Nanobody variants against a YxeA family protein

The target is a YxeA family protein from Bacillales: MKKKIGWIIATSTALIAAAPLYYFITLSLYEPSEDLYHFPVPTHAKLVGDNEHGHQYDWSRASEENGIPYGFEMVLKANGWEKGEREGASVYYTKGDHTIDLMSTSKHLDILRVDR

The starting nanobody, numbered sequentially like the target, is: QVQLVESGGGLVQAGGSLRLSCAASGSIFAIHKMGWYRQAPGKQRELVAAIFNDGFAVYADSVKGRFTISRGNAKNTVYLQMNSLSVEDTAVYYCAAAKVVRIPGSVWGIVSAYWGQGTQVTVSS

Modelled complex:
């Protein structure tokens, strides 16, 4: 009787703890970019371009069909970036006065400043 | 409003070339970028190329080295030079434009997307 209750409590506690662990692990996969108004960038993305428009990356998890992974969207939201309109490969994100044109294509990620 | 009119599509043999044109008219101030998307039967619409006002260009991996996007002298026209065409390039090609407008008294801008009606490109073996 006590062993069954102990296993039920232990199993339930483990399931409840999994969500915060997933959240914090996911946060660690992204780091802010100073040049992009602290826009989160995947730590495994390889910088292949740095110019007046922003940064270009090779990133194996980038996709045109589905855009960016859910974890990336969660990190963007957690850092105050609001998802805007999608236009094909582009999704625009805003935070304060800043707008980022996030273009995701197969294995490639462009994180570009929208100038005004 | 922005109106986009594509031209230059048609039938071409594999290995051949085509040049697509897109002219923007109407309220074209503040267009951030223009580009080309394509949709083959049974597939989702995908990016081909996009070009910014200053000539910076982005390409899908599948067309890099074969396709070149460029702007016309008046900057309201974009071209897509398509070389070394194959049957996999057969699709309806759409011109697209993104317009960004800052609203006075607002801390963020509005992005609006505009699409042409499309032009058919068919590559025969």
């Amino acid at each position: 009787m006590k062993k069954k209750i102990g296993w039920i409590i232990a199993t339930s506690t483990a399931l409840i703890a999994a969500a915060p662990l997933y959240y914090f692990i996911t946060l660690s996969l992204y780091e802010p970019s100073e040049d992009l108004y602290h826009f989160p960038v995947p730590t495994h993305a390889k910088l292949v371009g740095d110019n007046e428009h922003g940064h270009q990356y090779d990133w194996s998890r980038a996709s045109e069909e589905n855009g960016i992974p859910y974890g990336f969207e969660m990190v963007l939201k957690a850092n105050g970036w609001e998802k805007g309109e999608r236009e094909g490969a582009s999704v625009y994100y805003t935070k304060g006065d800043h707008t980022i044109d996030l273009m995701s294509t197969s294995k490639h990620l462009d994180i570009l400043r929208v100038d005004r | 409003q922005v109106q986009l009119v594509e031209s230059g599509g048609g039938l071409v043999q594999a290995g051949g070339s085509l040049r697509l044109s897109c002219a923007a008219s109407g309220s074209i101030f503040a267009i951030h970028k223009m580009g080309w998307y394509r949709q083959a039967p049974g597939k989702q619409r995908e990016l081909v190329a996009a070009i910014f006002n200053d000539g910076f260009a982005v390409y899908a991996d599948s067309v890099k080295g074969r396709f070149t996007i460029s702007r016309g002298n008046a900057k309201n026209t974009v071209y897509l030079q398509m070389n070394s065409l194959s049957v996999e390039d057969t699709a309806v090609y759409y011109c697209a434009a993104a317009k960004v407008v800052r609203i006075p008294g607002s801390v963020w801008g509005i992005v609006s997307a505009y699409w042409g009606q499309g032009t058919q490109v068919t590559v025969s073996s």

All structures and outcomes here are computed predictions, and none has been tested experimentally.

1. Binder G109, in CDR3, has no steady contact with the target. What does G109P do? Prediction: The variant far outperforms the start in silico and becomes the parent sequence. P109 only grazes target T94 and T99, while binder R102 gains a hydrogen bond to T99. Proline may help mainly by stiffening the loop.

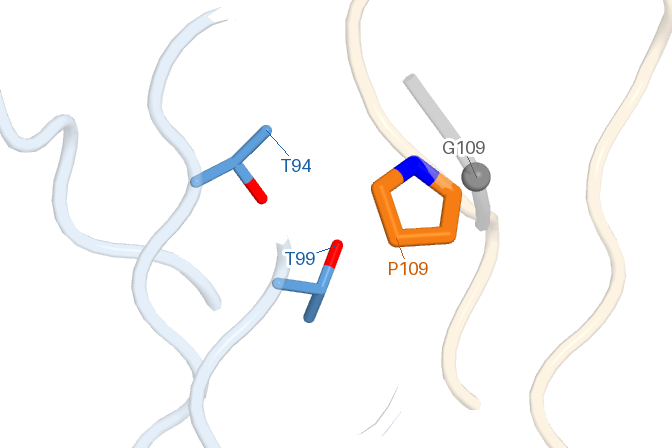
G109P beside target T94 and T99, with the old residue gray, the new one orange and target residues blue. Throughout, dashed lines are the polar contacts of just the one model drawn; the text follows the consensus of the predictions, so the two can differ.

2. Binder H32 packs against target Y92 and V114 and hydrogen-bonds to D101. Binder K33 bonds to target S90 and forms a salt bridge with D101, while binder F52 rests on target L112. How does H32S/K33L/F52Y fare? Prediction: It scores far below the parent sequence, with no reliable pose. Losing the salt bridge is one plausible cause.

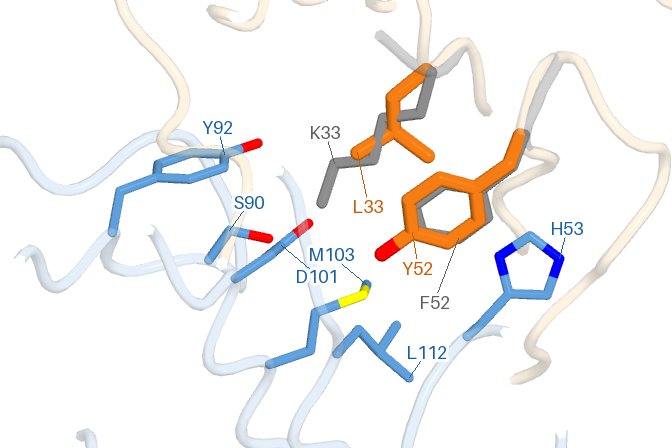
K33L and F52Y overlaid on the parent's pose, near target S90, D101 and L112.

3. What follows from F56Q/W108S, when binder F56 in CDR2 lies against target N51, H53, Q56 and L112, and binder W108 in CDR3 against target E82 and T94? Prediction: The modelled interaction gets much weaker. Both smaller side chains merely brush the target. New hydrogen bonds from the binder's framework to target H108 apparently cannot replace the aromatic packing.

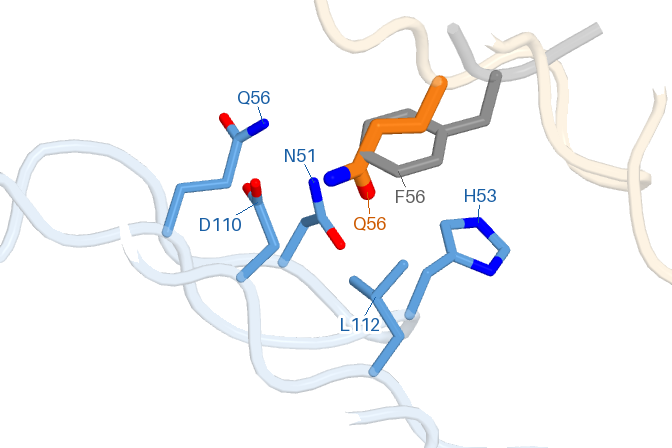
F56Q among target N51, H53, Q56 and L112.

4. Binder V58 in CDR2 sits on target M103, and binder P109 skims target T94 and T99. What about isoleucine at both, V58I/P109I? Prediction: The pair underperforms heavily in silico and cannot be placed confidently. Removing proline may loosen CDR3, though neither change is isolated.

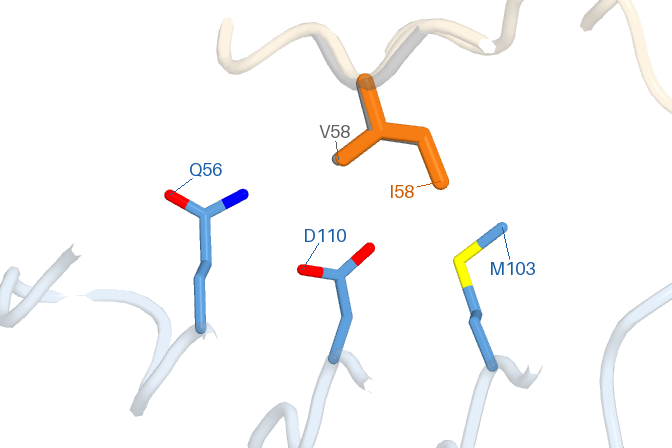
V58I overlaid on the parent's pose, near target Q56, M103 and D110.

5. Binder D54 hydrogen-bonds to target H53 but lies near the target's like-charged E52. How does H32K/D54T/P109S do, also replacing the histidine at target D101 and the proline near target T99? Prediction: It scores far below the parent sequence and has no dependable pose. Any relief of repulsion may be outweighed by lost hydrogen bonds or a looser loop.

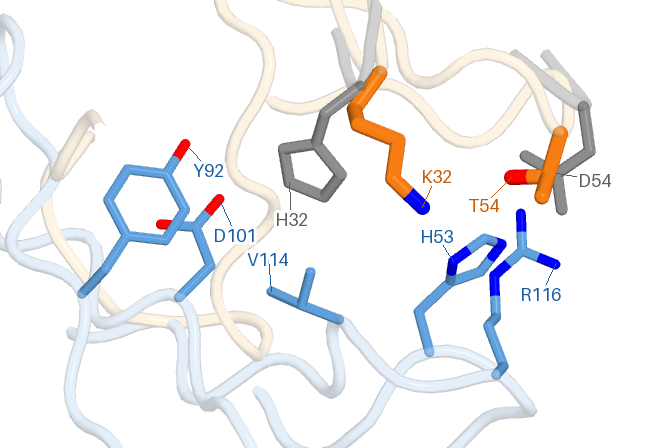
H32K and D54T overlaid on the parent's pose, near target H53, Y92 and D101.

6. Binder F52 and F56 both meet target L112, while binder H32 bonds to target D101. What comes of H32F/F52S/F56N? Prediction: The modelled interaction becomes far weaker, and its geometry is uncertain. Phenylalanine cannot make histidine's hydrogen bond, and small polar residues probably cover the target leucine poorly.

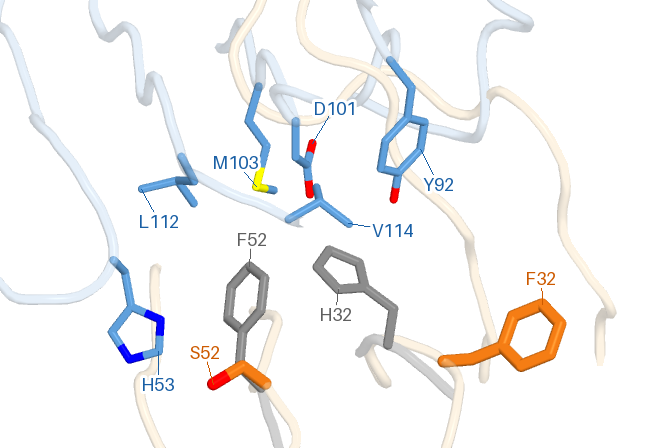
H32F and F52S overlaid on the parent's pose, near target Y92, D101 and L112.

7. Binder V107 lightly touches target T94 and G96, whereas binder H32 nestles among target Y92, D101 and V114. Where does H32V/V107S land? Prediction: It scores below the parent sequence. V32 holds no steady contact, and S107 only skims target T94, G96 and D97, so the lost histidine is the likelier cause.

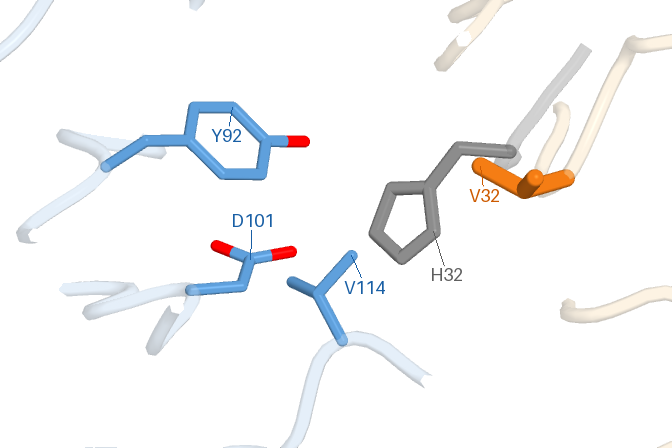
H32V beside target Y92, D101 and V114.

8. What happens with H32Y/V111P, which replaces the histidine at target D101 and a CDR3 valine resting on target E87 and Y92? Prediction: In silico it underperforms by a wide margin, leaving no trustworthy pose. Tyrosine may be too bulky for the site, or proline may distort this part of the loop.

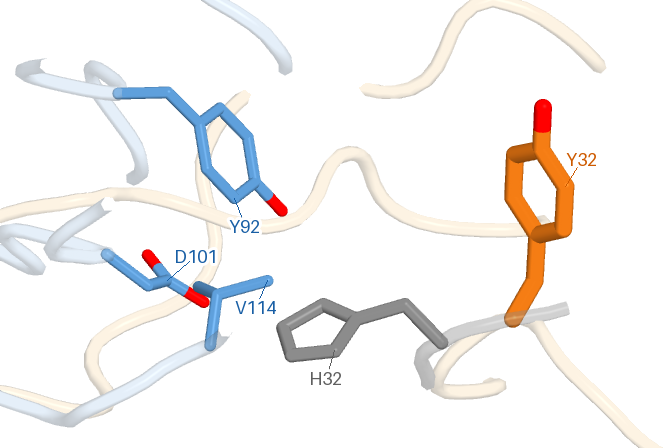
H32Y overlaid on the parent's pose, near target Y92, D101 and V114.

9. Binder D54 and F56 both engage target H53, by a hydrogen bond and by packing respectively. How does CDR2 respond to D54S/F56Q? Prediction: The modelled interaction weakens sharply, and the binder's placement is unclear. F56Q also features in trial 3, which casts suspicion on the lost ring without isolating it.

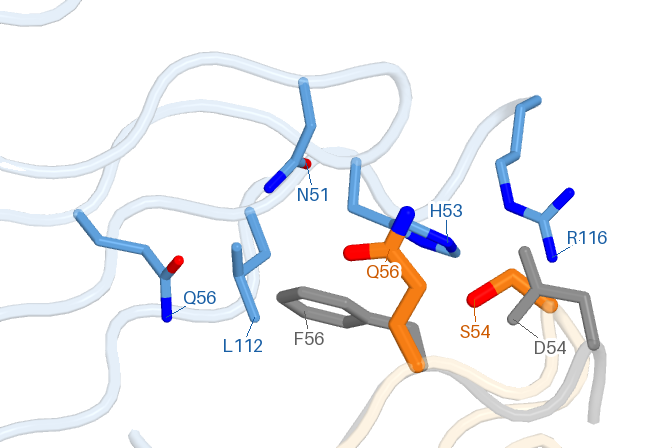
D54S and F56Q overlaid on the parent's pose, near target N51, H53, Q56 and L112.

10. Binder V58 contacts target M103, and binder W108 lies across target E82 and T94. What is the effect of V58I/W108K? Prediction: It scores above the parent sequence, and both changes are carried forward. K108 forms a salt bridge with target E82, and I58 reaches target D110. Binder P109 settles onto target T99, while binder F56 leaves target L112. The charge pairing plausibly helps, and the result suggests that P109I is the costly change in trial 4.

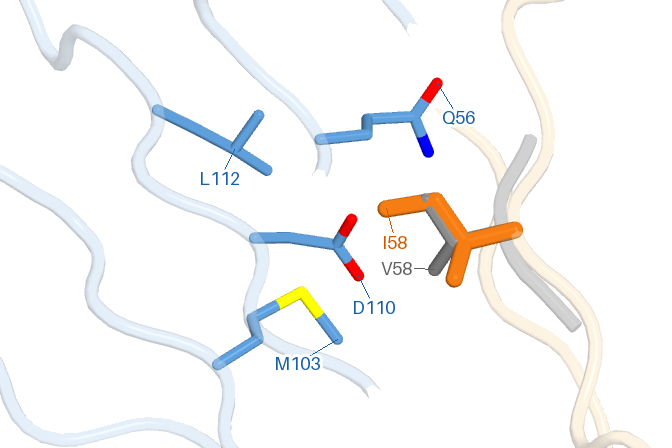
V58I beside target Q56, M103, D110 and L112.

11. Binder F56 now meets target N51, H53 and Q56, binder V107 grazes target G96 and D97, and binder S112 has no steady partner. What does F56W/V107Y/S112R bring? Prediction: The modelled interaction gets stronger, making this the parent sequence. W56 spans target H53, Q56 and L112, R112 forms a salt bridge with target E85, and Y107 makes no lasting contact. Binder Y37 and A113 gain hydrogen bonds to target E87 and E85 respectively, though binder V100 and P109 lose packing. The larger ring and the added charge may both contribute.

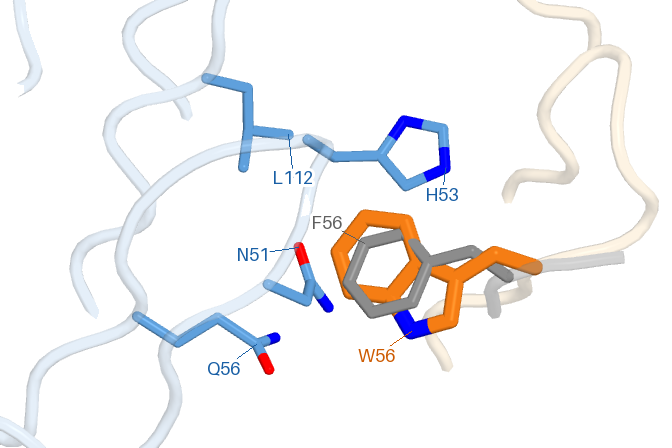
F56W among target N51, H53, Q56 and L112.

12. Binder K33 bridges target E87 and D101, binder F52 leans on target H53 and L112, and binder A96 just reaches target E87. How does K33R/F52M/A96S compare? Prediction: It scores far below the parent sequence. R33 adds contacts with target Y92 and M103 and keeps the bridge to D101, but not to E87. M52 loses target L112, S96 has no steady contact, and binder H32 loses target Y92 and D101. The bulkier arginine may be displacing its neighbour.

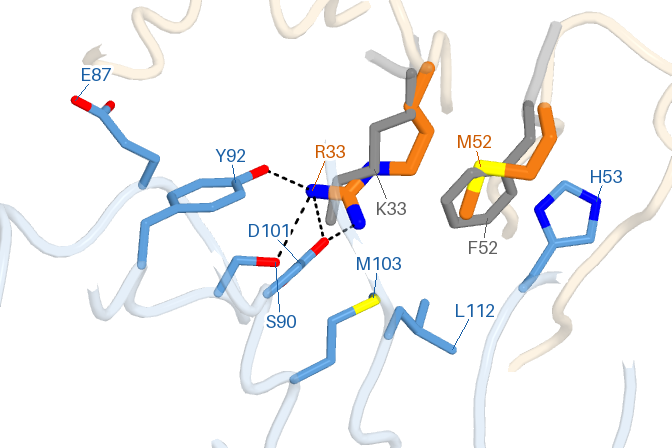
K33R and F52M near target H53, E87, Y92, D101 and L112.

13. Binder A113 packs against target E87, and its backbone bonds to target E85. What does A113T alone do? Prediction: It scores about level with the parent sequence and is not kept. T113 hydrogen-bonds to target E87, but binder K33, Y37 and W115 lose contacts with that glutamate, so gains and losses seem to cancel.

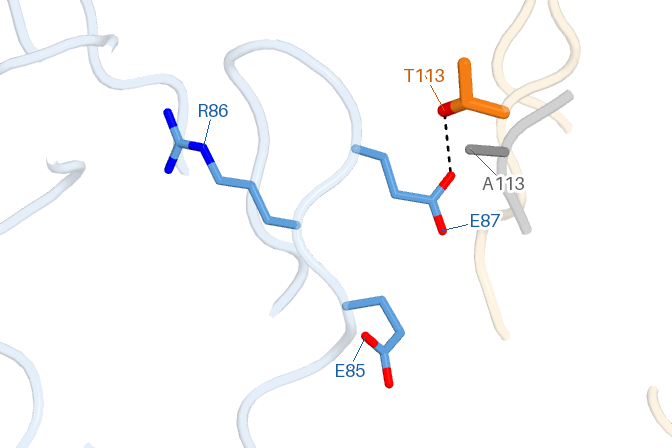
A113T beside target E85, R86 and E87.

14. What about K33W/W56L, given that binder K33 engages target E87, S90 and D101, and binder W56 covers target H53, Q56 and L112? Prediction: The variant greatly underperforms in silico, without a credible pose. Tryptophan cannot pair with the acids as lysine does, and leucine probably covers less of the neighbouring patch.

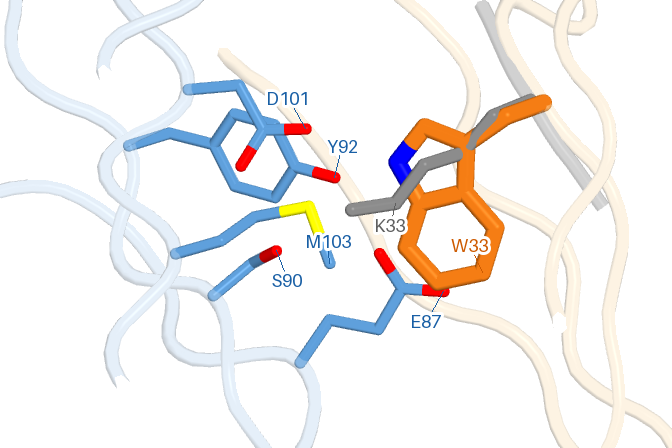
K33W overlaid on the parent's pose, near target E87, S90 and D101.

15. K33N/W56S/A113S puts small polar residues at those same positions and at the binder alanine touching target E85 and E87. What results? Prediction: The modelled interaction is much weaker, and no clear arrangement emerges. As in trial 14, the missing charge and ring are the likely reasons.

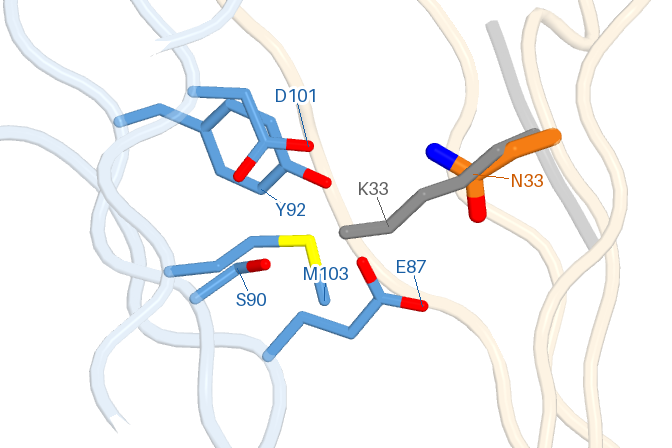
K33N overlaid on the parent's pose, near target E87, S90 and D101.

16. Binder R102 in CDR3 lies near another positive residue, target R116. How does R102K fare? Prediction: The modelled interaction is essentially unchanged, and the parent sequence stays. K102 has no steady target contact, which suggests that the nearby like charge costs little.

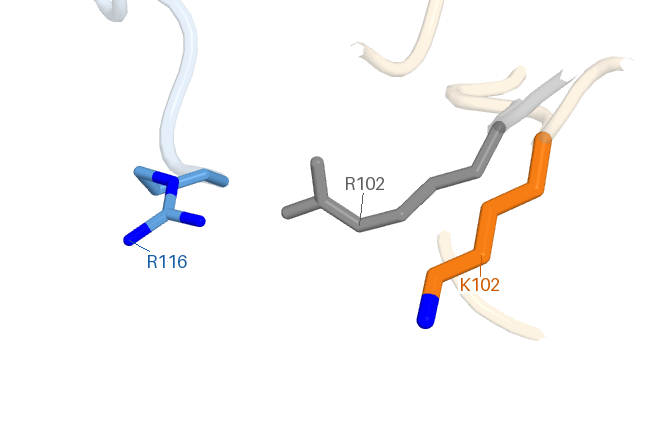
R102K near target R116.

17. Binder H32 touches target Y92, D101 and V114, binder I58 now rests on target M103, and binder A98 on target Y92. What does H32D/I58F/A98L yield? Prediction: It scores far below the parent sequence. F58 stays on target M103 and L98 meets target E87 and Y92, but D32 disengages, and binder K33, Y37 and A113 lose bonds to target E87 or E85. Target D101 probably repels the aspartate, and leucine may crowd E87.

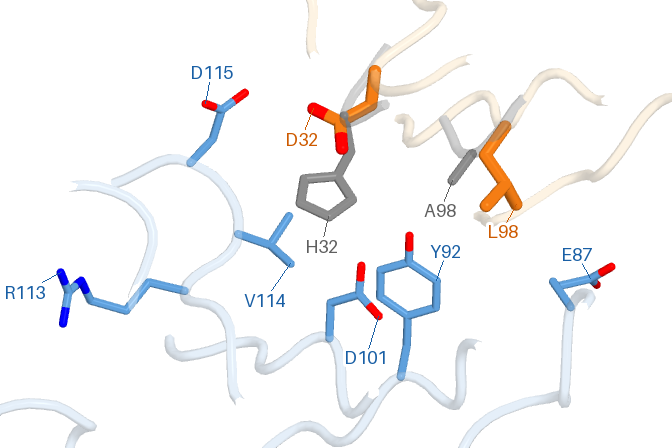
H32D and A98L near target E87, Y92, D101 and V114.

18. How does I58N/A98R do, placing polar side chains where binder I58 meets target M103 and binder A98 meets target Y92? Prediction: It underperforms severely in silico, with no reliable placement. Asparagine is probably a poor partner for methionine, and arginine may not fit the space that alanine occupies.

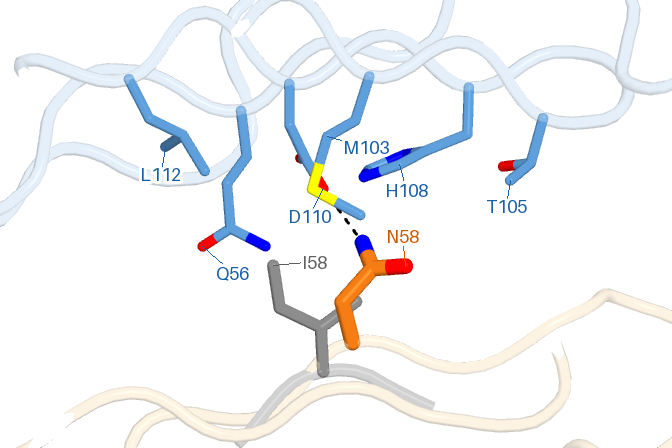
I58N overlaid on the parent's pose, near target M103, T105 and D110.

The best design comes from trial 11, carries F56W/V58I/V107Y/W108K/G109P/S112R, and scores far above the start with a confidently predicted interface: QVQLVESGGGLVQAGGSLRLSCAASGSIFAIHKMGWYRQAPGKQRELVAAIFNDGWAIYADSVKGRFTISRGNAKNTVYLQMNSLSVEDTAVYYCAAAKVVRIPGSYKPIVRAYWGQGTQVTVSS

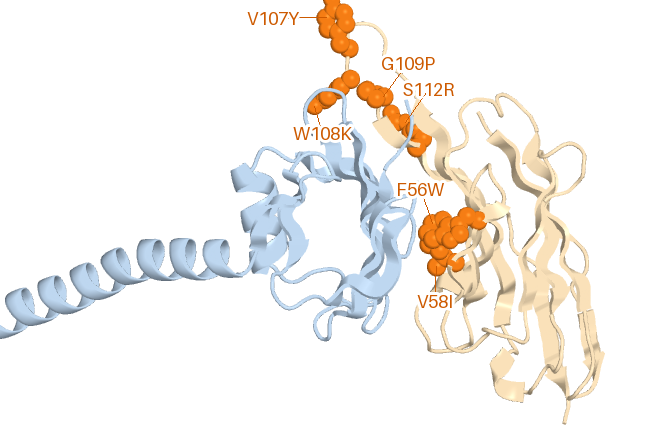
The final complex, with the target pale blue, the binder pale orange and side chains that differ from the start as orange spheres.

The predictions favor a binder that covers the exposed side chains of the target's strands and pairs with its acids. In CDR1, that means histidine at 32 and lysine at 33, both engaging target D101. In CDR2, they favor phenylalanine at 52 and an aromatic ring at 56 over target H53 and L112, with valine or isoleucine at 58 against target M103.

In CDR3, proline at 109 is the only change shown to help by itself. Positive side chains at 108 and 112 appear to suit target E82 and E85, while compact A98 and V111 fit against target Y92. Lysine at binder position 102 and threonine at 113 make little difference.

The predictions argue against replacing binder H32 or K33, putting small polar residues in place of the CDR2 rings, removing P109 or adding bulk at 98. Each of these warnings is an inference from changes made in combination.